# Designing a minibinder for a DUF1917 domain-containing protein

The target is a DUF1917 domain-containing protein.

Target sequence: MLENLRDIHSELIAELITDLKNKKPSEVTDSYWLFARREKGEYPRHTQNTGKWLVFVPLLQVDQVWEQIKQALENGRLGRSAKVSTARPNPNAFNPETKVICVYTYDWTDKEDVMNIREELRRLGITSKIAYKTDEETRSGVYANRGNKQISKYYE

Starting binder: QTPEEQLKVMSLDELESLLKTLEEKMEEKGYVPPDSEDAPKGADAKYNAIYWSVKNEIEAAIAAQ

Predicted structure:
Amino acid sequence: MLENLRDIHSELIAELITDLKNKKPSEVTDSYWLFARREKGEYPRHTQNTGKWLVFVPLLQVDQVWEQIKQALENGRLGRSAKVSTARPNPNAFNPETKVICVYTYDWTDKEDVMNIREELRRLGITSKIAYKTDEETRSGVYANRGNKQISKYYE
Amino acid sequence: QTPEEQLKVMSLDELESLLKTLEEKMEEKGYVPPDSEDAPKGADAKYNAIYWSVKNEIEAAIAAQ
């Protein structure tokens, strides 16, 4: 009896997590972002030097590209986490037809890790040059976004 | 890894998304605080209480951030 109630409790949590994983960015209008995380292997905790690769994709392709990145991430071929912008209108977005996938790395000073993750994104078909930004640059960019000569840490 | 353990490693944004989905399900089902006079009776009383218990656990994980 008590064990059966605990099983139902756990199953509900598992269902909620599965529902979150199965959402398609092009169909979500009530949240700005969807998230994915690593499920296999070890990856270092984020430091104060965390950053991200920015993958811009057309809205019509975002669900497919997100699924590929999500699967790579879940299987331990990328970092710890990623997020994707959704169909919710965002006043900060320049173009509603263009979406962004942020693929996080734990510490930009570990350049080997940052570039290994970039190479995995190339294997997924993301071969045009993309920008890497630190979380510090993202916060600072709000205050100096126009005229800033260095707006990304890497462009690979 | 149990589902409860997974909650402990999820980000604030992920936990808030889980909570929003749970609250939408609870609204559809008419689930309310278990001690409310409007709380479902019978078999639904069990599920109403379980949904609220999960809600409290997600909220606790958010507060621990």

Every structure and every change in binding described here is computed, not measured.

## The target's helical face and its margins

Problem: What does E57W do in the binder's third helix?

Solution: The design is predicted to bind worse. Glu57 hydrogen-bonds to target His9, whereas tryptophan lies against His9 and Ile13 without that bond. Binder Glu4 also loses contacts, so the bulky ring may disturb a polar arrangement. The starting design remains the incumbent, the best so far and the basis for the next substitution.

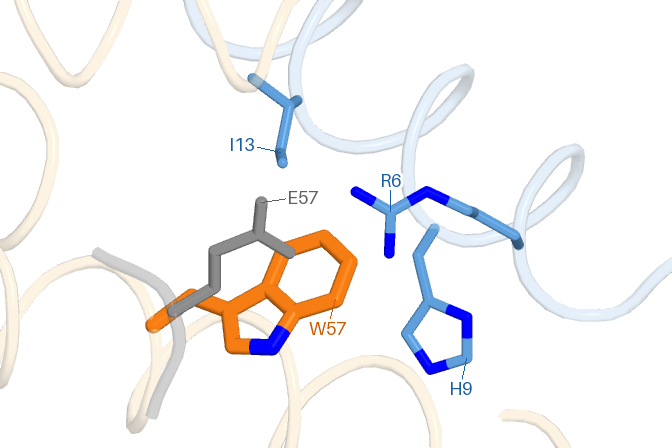
E57W near target Arg6, His9 and Ile13, with the old side chain gray, the new one orange and target residues blue. Each close-up shows one of several predicted models, with close polar atoms joined by dashes; the discussion ignores those that don't recur across predictions.

Problem: How does V9E, in the binder's first helix, fare?

Solution: It ranks about the same and is not kept. Valine and glutamate both merely graze target Arg37, and the new negative charge forms no salt bridge.

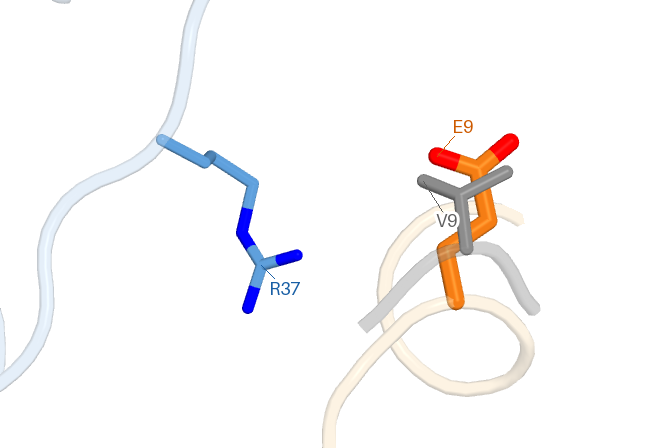
V9E beside target Arg37.

Problem: What follows from E4Y in the same helix?

Solution: Predicted affinity decreases. Glu4 forms a salt bridge with target Arg6 and hydrogen bonds with target His9 and Ser10. Tyrosine retains the His9 bond and contact with target Ile13 but gives up Arg6 and Ser10, suggesting that this site prefers a carboxylate.

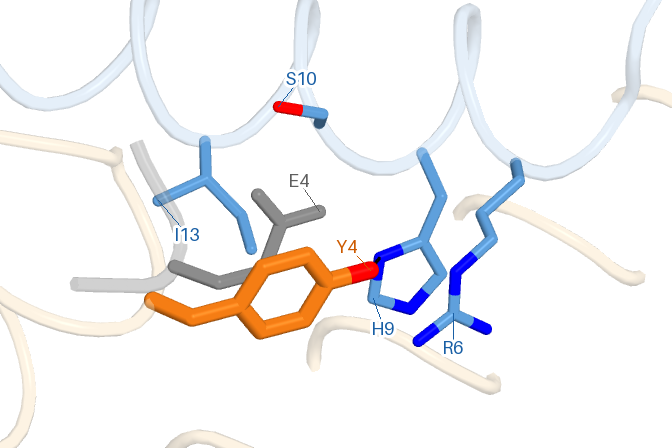
E4Y with target Arg6, His9, Ser10 and Ile13.

Problem: What if the first helix takes P3Q+L7I?

Solution: The design ranks lower. Pro3 rests on target Ser10, Ile13 and Ala14, and glutamine misses Ser10. Binder position 7 meets Ile13 with either side chain. Binder Glu4 also loses its salt bridge to target Arg6, which may contribute, but neither substitution can be blamed alone.

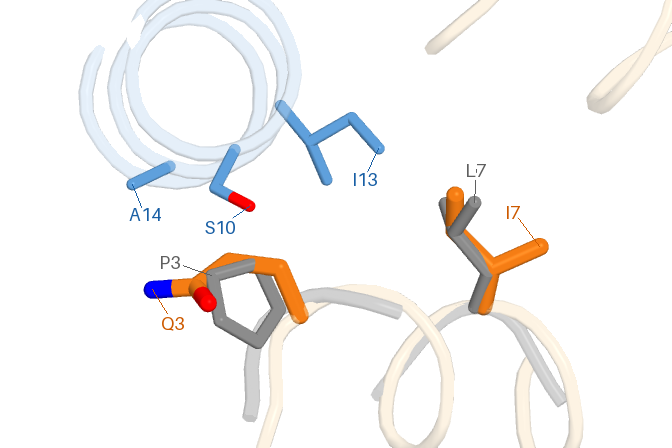
P3Q+L7I with target Ser10, Ile13 and Ala14.

Problem: I50V+V54A trims two side chains in the third helix. What happens?

Solution: Predicted affinity is essentially unchanged, and the incumbent stays. Val50 keeps isoleucine's contacts with target Ile8 and His9 and adds Leu5. Ala54 retains target Leu12 but loses His9 and Ile13. Gains and losses may be cancelling.

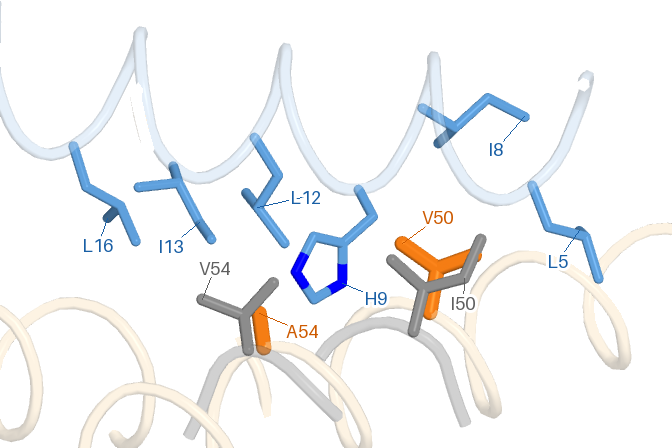
I50V+V54A with target Leu5, Ile8, His9, Leu12, Ile13 and Leu16.

Problem: How does P3V+K20R, spanning the first and second helices, compare?

Solution: It ranks far worse. In the incumbent, Pro3 sits against the target helix and Lys20 pairs with target Asp30. The variant cannot be placed reliably on the target, so there are no new contacts to explain the drop or separate the substitutions.

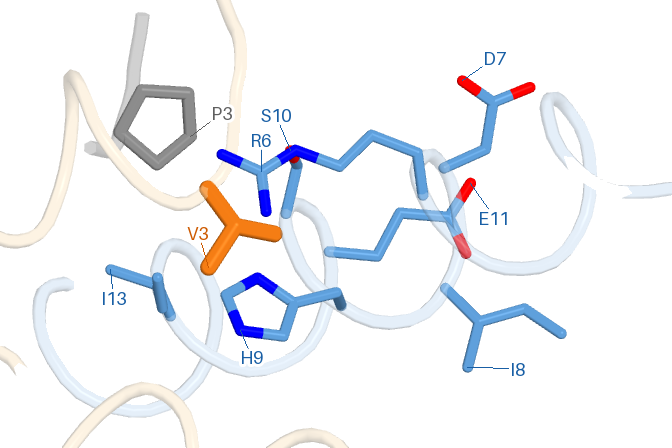
P3V, overlaid on the incumbent's pose, near target Arg6, His9, Ser10 and Ile13.

Problem: What comes of L18F+E57P, in the second and third helices?

Solution: The design is predicted to bind far worse. Leu18 ordinarily nestles among target Leu16, Ile17 and Leu20, while Glu57 bonds to target His9, but the variant has no dependable bound arrangement. Phenylalanine could crowd its patch and proline could disrupt its helix, though neither effect is isolated.

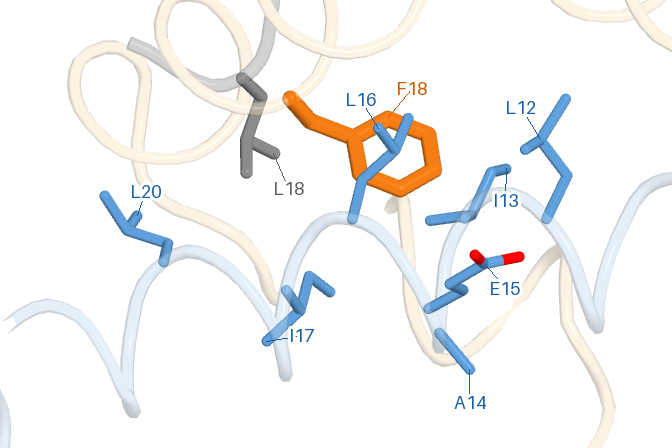
L18F, superimposed on the incumbent's pose, near target Leu16, Ile17 and Leu20.

Problem: I50L exchanges one isomer for another. What is the result?

Solution: Predicted affinity decreases sharply. Ile50 lies against target Ile8 and His9, and with leucine the binder's placement becomes uncertain. Since valine is tolerated here alongside V54A, the site may favor branching at the beta carbon, which isoleucine and valine share.

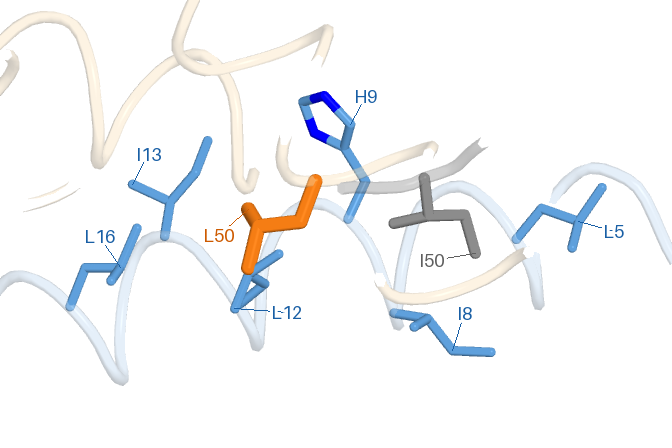
I50L, laid over the incumbent's pose, near target Leu5, Ile8, His9 and Leu12.

## The target's loop and adjoining helix

Problem: What does S17N do in the binder's second helix?

Solution: The design is predicted to bind better and becomes the incumbent. Ser17 only brushes target Leu20. Asparagine settles against it and hydrogen-bonds to target Ser31 and the backbone of Trp33. The longer polar side chain apparently reaches partners that serine cannot, outweighing losses such as the salt bridge between binder Lys20 and target Asp30.

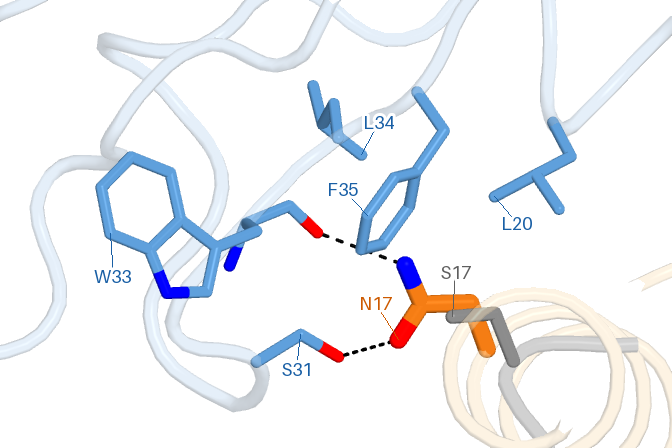
S17N with target Leu20, Ser31, Trp33, Leu34 and Phe35.

Problem: And what does N17F do at the same position?

Solution: It ranks lower, so Asn17 stays. Phenylalanine touches target Leu20, Lys23, Ser31 and Leu34 but cannot make asparagine's hydrogen bonds. Those bonds seem to be worth more here than broader packing.

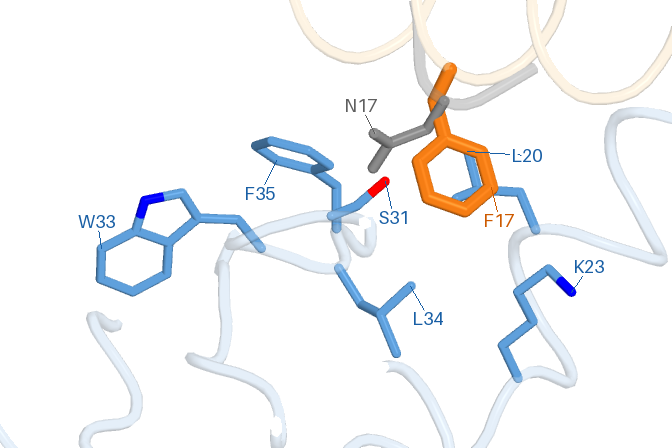
N17F with target Leu20, Lys23, Ser31, Trp33 and Leu34.

Problem: Y51T removes a ring from the third helix. How does the design respond?

Solution: Its rank hardly moves, and Tyr51 is retained. Both side chains contact target Leu12, so the ring appears dispensable in this design.

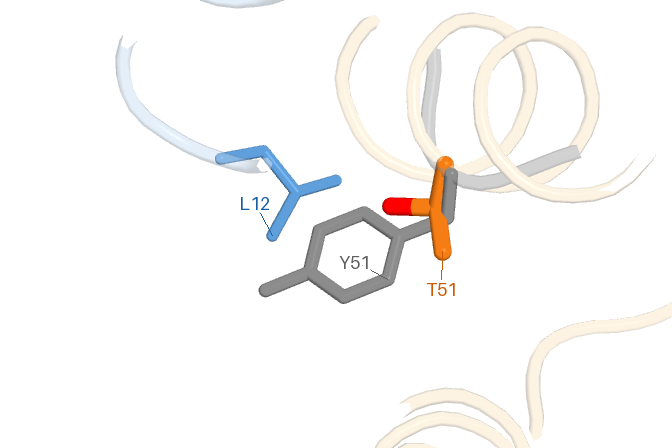
Y51T beside target Leu12.

Problem: What is the effect of K25L in the second helix?

Solution: Predicted affinity decreases greatly. Lys25 forms salt bridges with target Glu15 and Asp19 while leaning on Leu16. Leucine has no charge to offer and scarcely reaches Leu16, and binder Asn17 also loses its bond to the target backbone. Lysine probably supplies both the charge and the length this site needs.

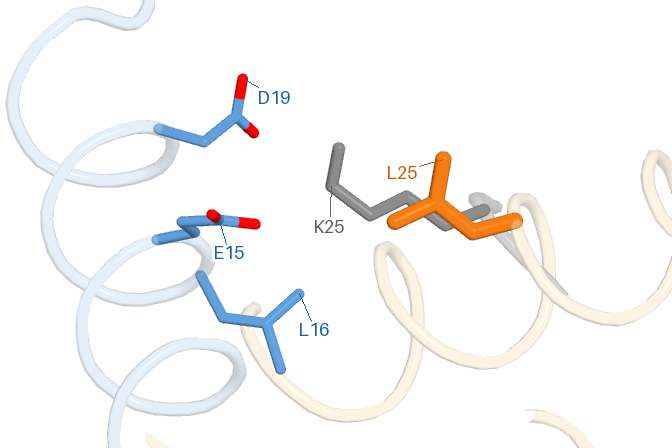
K25L with target Glu15, Leu16 and Asp19.

## The patch around target His9 and Ile13

Problem: V54I adds one carbon to a side chain in the third helix. Where does it rank?

Solution: It ranks higher and becomes the incumbent, with Asn17 carried along. Isoleucine meets target His9, Leu12 and Ile13 just as valine does, and binder Ile50 now reaches Leu12 too. A fuller fit against the same patch is the likely reason.

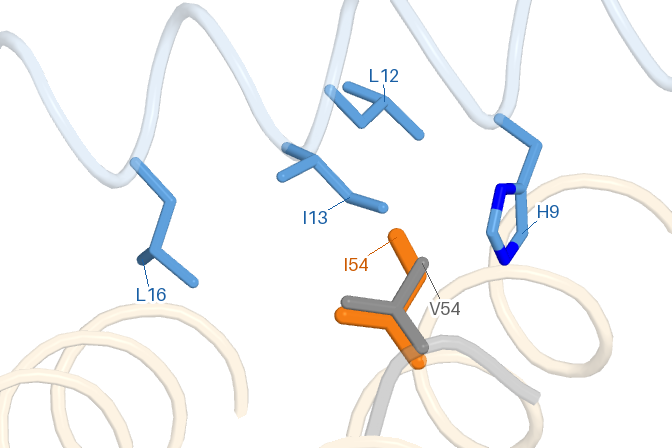
V54I with target His9, Leu12, Ile13 and Leu16.

Problem: What happens there with I54S?

Solution: The design is predicted to bind far worse. Serine hydrogen-bonds to target His9 but surrenders isoleucine's packing against His9, Leu12 and Ile13. Alanine is tolerated in place of valine alongside I50V, so size may not be the whole explanation: a hydroxyl may also suit this largely nonpolar patch poorly.

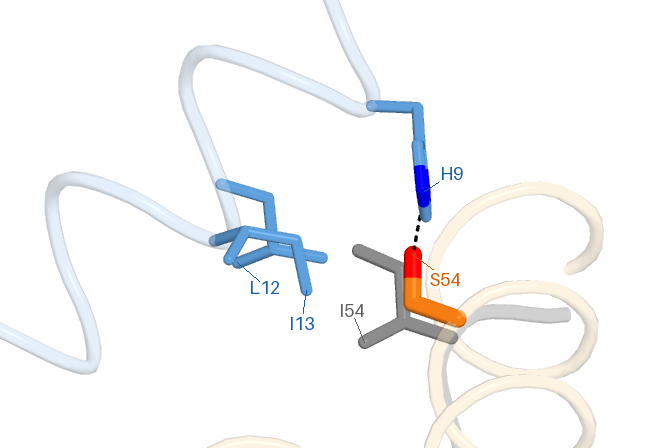
I54S with target His9, Leu12 and Ile13.

Problem: How does P3I+K46F, in the first and third helices, perform?

Solution: It ranks far lower. Phe46 keeps lysine's contact with target Leu5 and adds Ile8, but Ile3 loses target Ala14, and binder Glu4 lets go of target Ser10 and Ile13. Each replacement of Pro3 has ranked worse, though always with a second substitution, so proline's importance remains an inference.

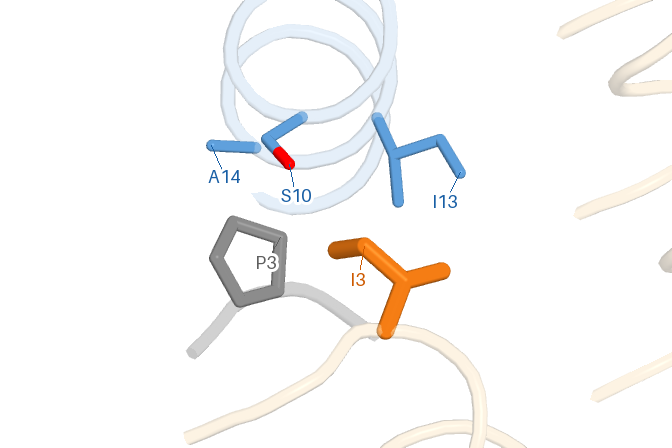
P3I with target Ser10, Ile13 and Ala14.

## The strand around target Phe35

Problem: E14R reverses a charge in the second helix. What follows?

Solution: Predicted affinity decreases steeply. In the incumbent, Glu14 rests on target Phe35 and forms a salt bridge with Arg37. Arginine touches both but sets its positive charge beside that of Arg37, probably turning attraction into repulsion.

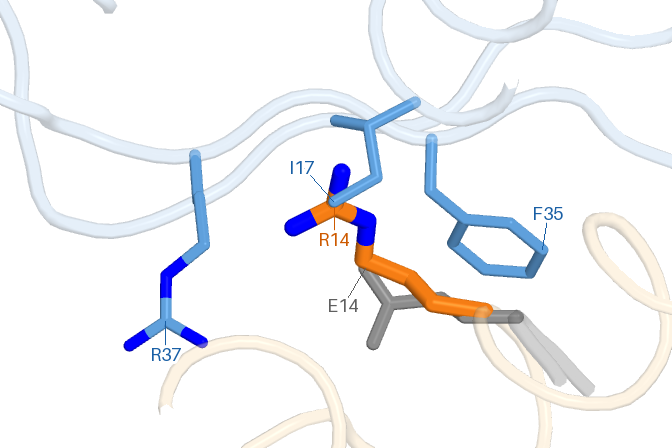
E14R with target Ile17, Phe35 and Arg37.

Problem: What about D13Y, one position earlier?

Solution: The design ranks far worse. Asp13 contacts target Phe35, and tyrosine keeps that contact while adding target Trp33 and a hydrogen bond to the backbone of target Tyr32. These contacts do not explain the decline.

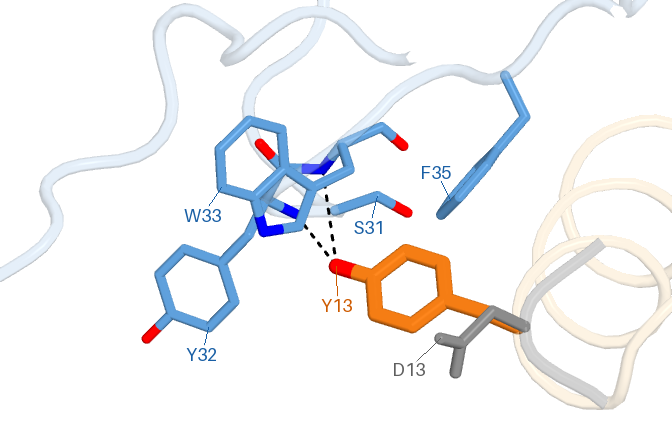
D13Y with target Ser31, Tyr32, Trp33 and Phe35.

Problem: What does D13E+L22V do in the same helix?

Solution: Predicted affinity increases, and both substitutions are kept. Binder position 13 still meets target Phe35, and position 22 still meets target Leu16. Elsewhere, binder Tyr51 and Ile54 gain contact with Leu16 and binder Thr21 hydrogen-bonds to target Lys23, although binder Lys25 loses its bridge to target Glu15. The smaller valine may let the third helix settle closer, but neither substitution earns the credit alone.

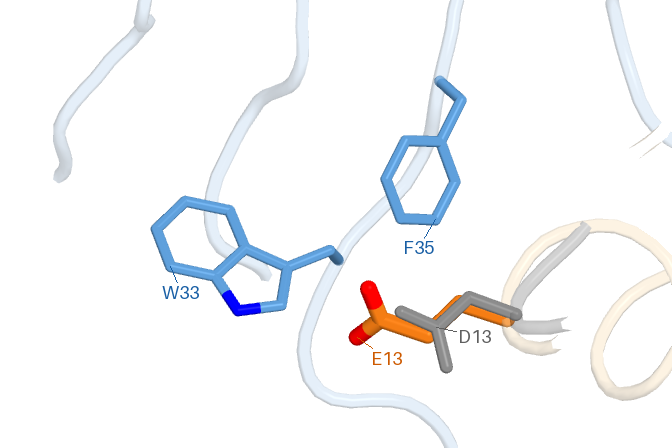
D13E with target Trp33 and Phe35.

## The whole interface

The best design carries D13E+S17N+L22V+V54I. It is predicted to bind far better than the starting binder, and its interface is modelled with confidence.

Final binder: QTPEEQLKVMSLEELENLLKTVEEKMEEKGYVPPDSEDAPKGADAKYNAIYWSIKNEIEAAIAAQ

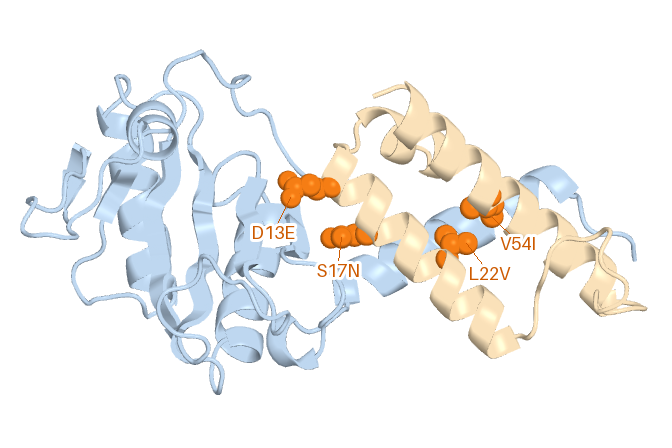
The final complex, with the target pale blue, the binder pale orange and the side chains that differ from the start as orange spheres.

The predictions favor a closely fitted nonpolar surface along the target helix, from Ile8 to Leu20. Binder Leu18, Val22, Ile50 and Ile54 supply much of it, with a beta-branched side chain apparently preferred at 50 and isoleucine at 54. Binder positions 9 and 51 look more forgiving.

Around that core, they favor matched polar partners. Binder Asn17 offers an amide to target Ser31 and the Trp33 backbone, binder Glu14 an acid to target Arg37, and binder Lys25 a positive charge to target Asp19. Glutamates at binder positions 4 and 57 hydrogen-bond to target Ser10 and His9, respectively. An acidic residue is favored over tyrosine at binder position 13, and keeping Pro3 is prudent.

The predictions argue against aromatic replacements at binder positions 4, 13, 17 and 57, a positive charge at 14, leucine at 25 or 50, and serine at 54. On this target, they tend to reward modest adjustments of side-chain length that preserve each position's chemical character.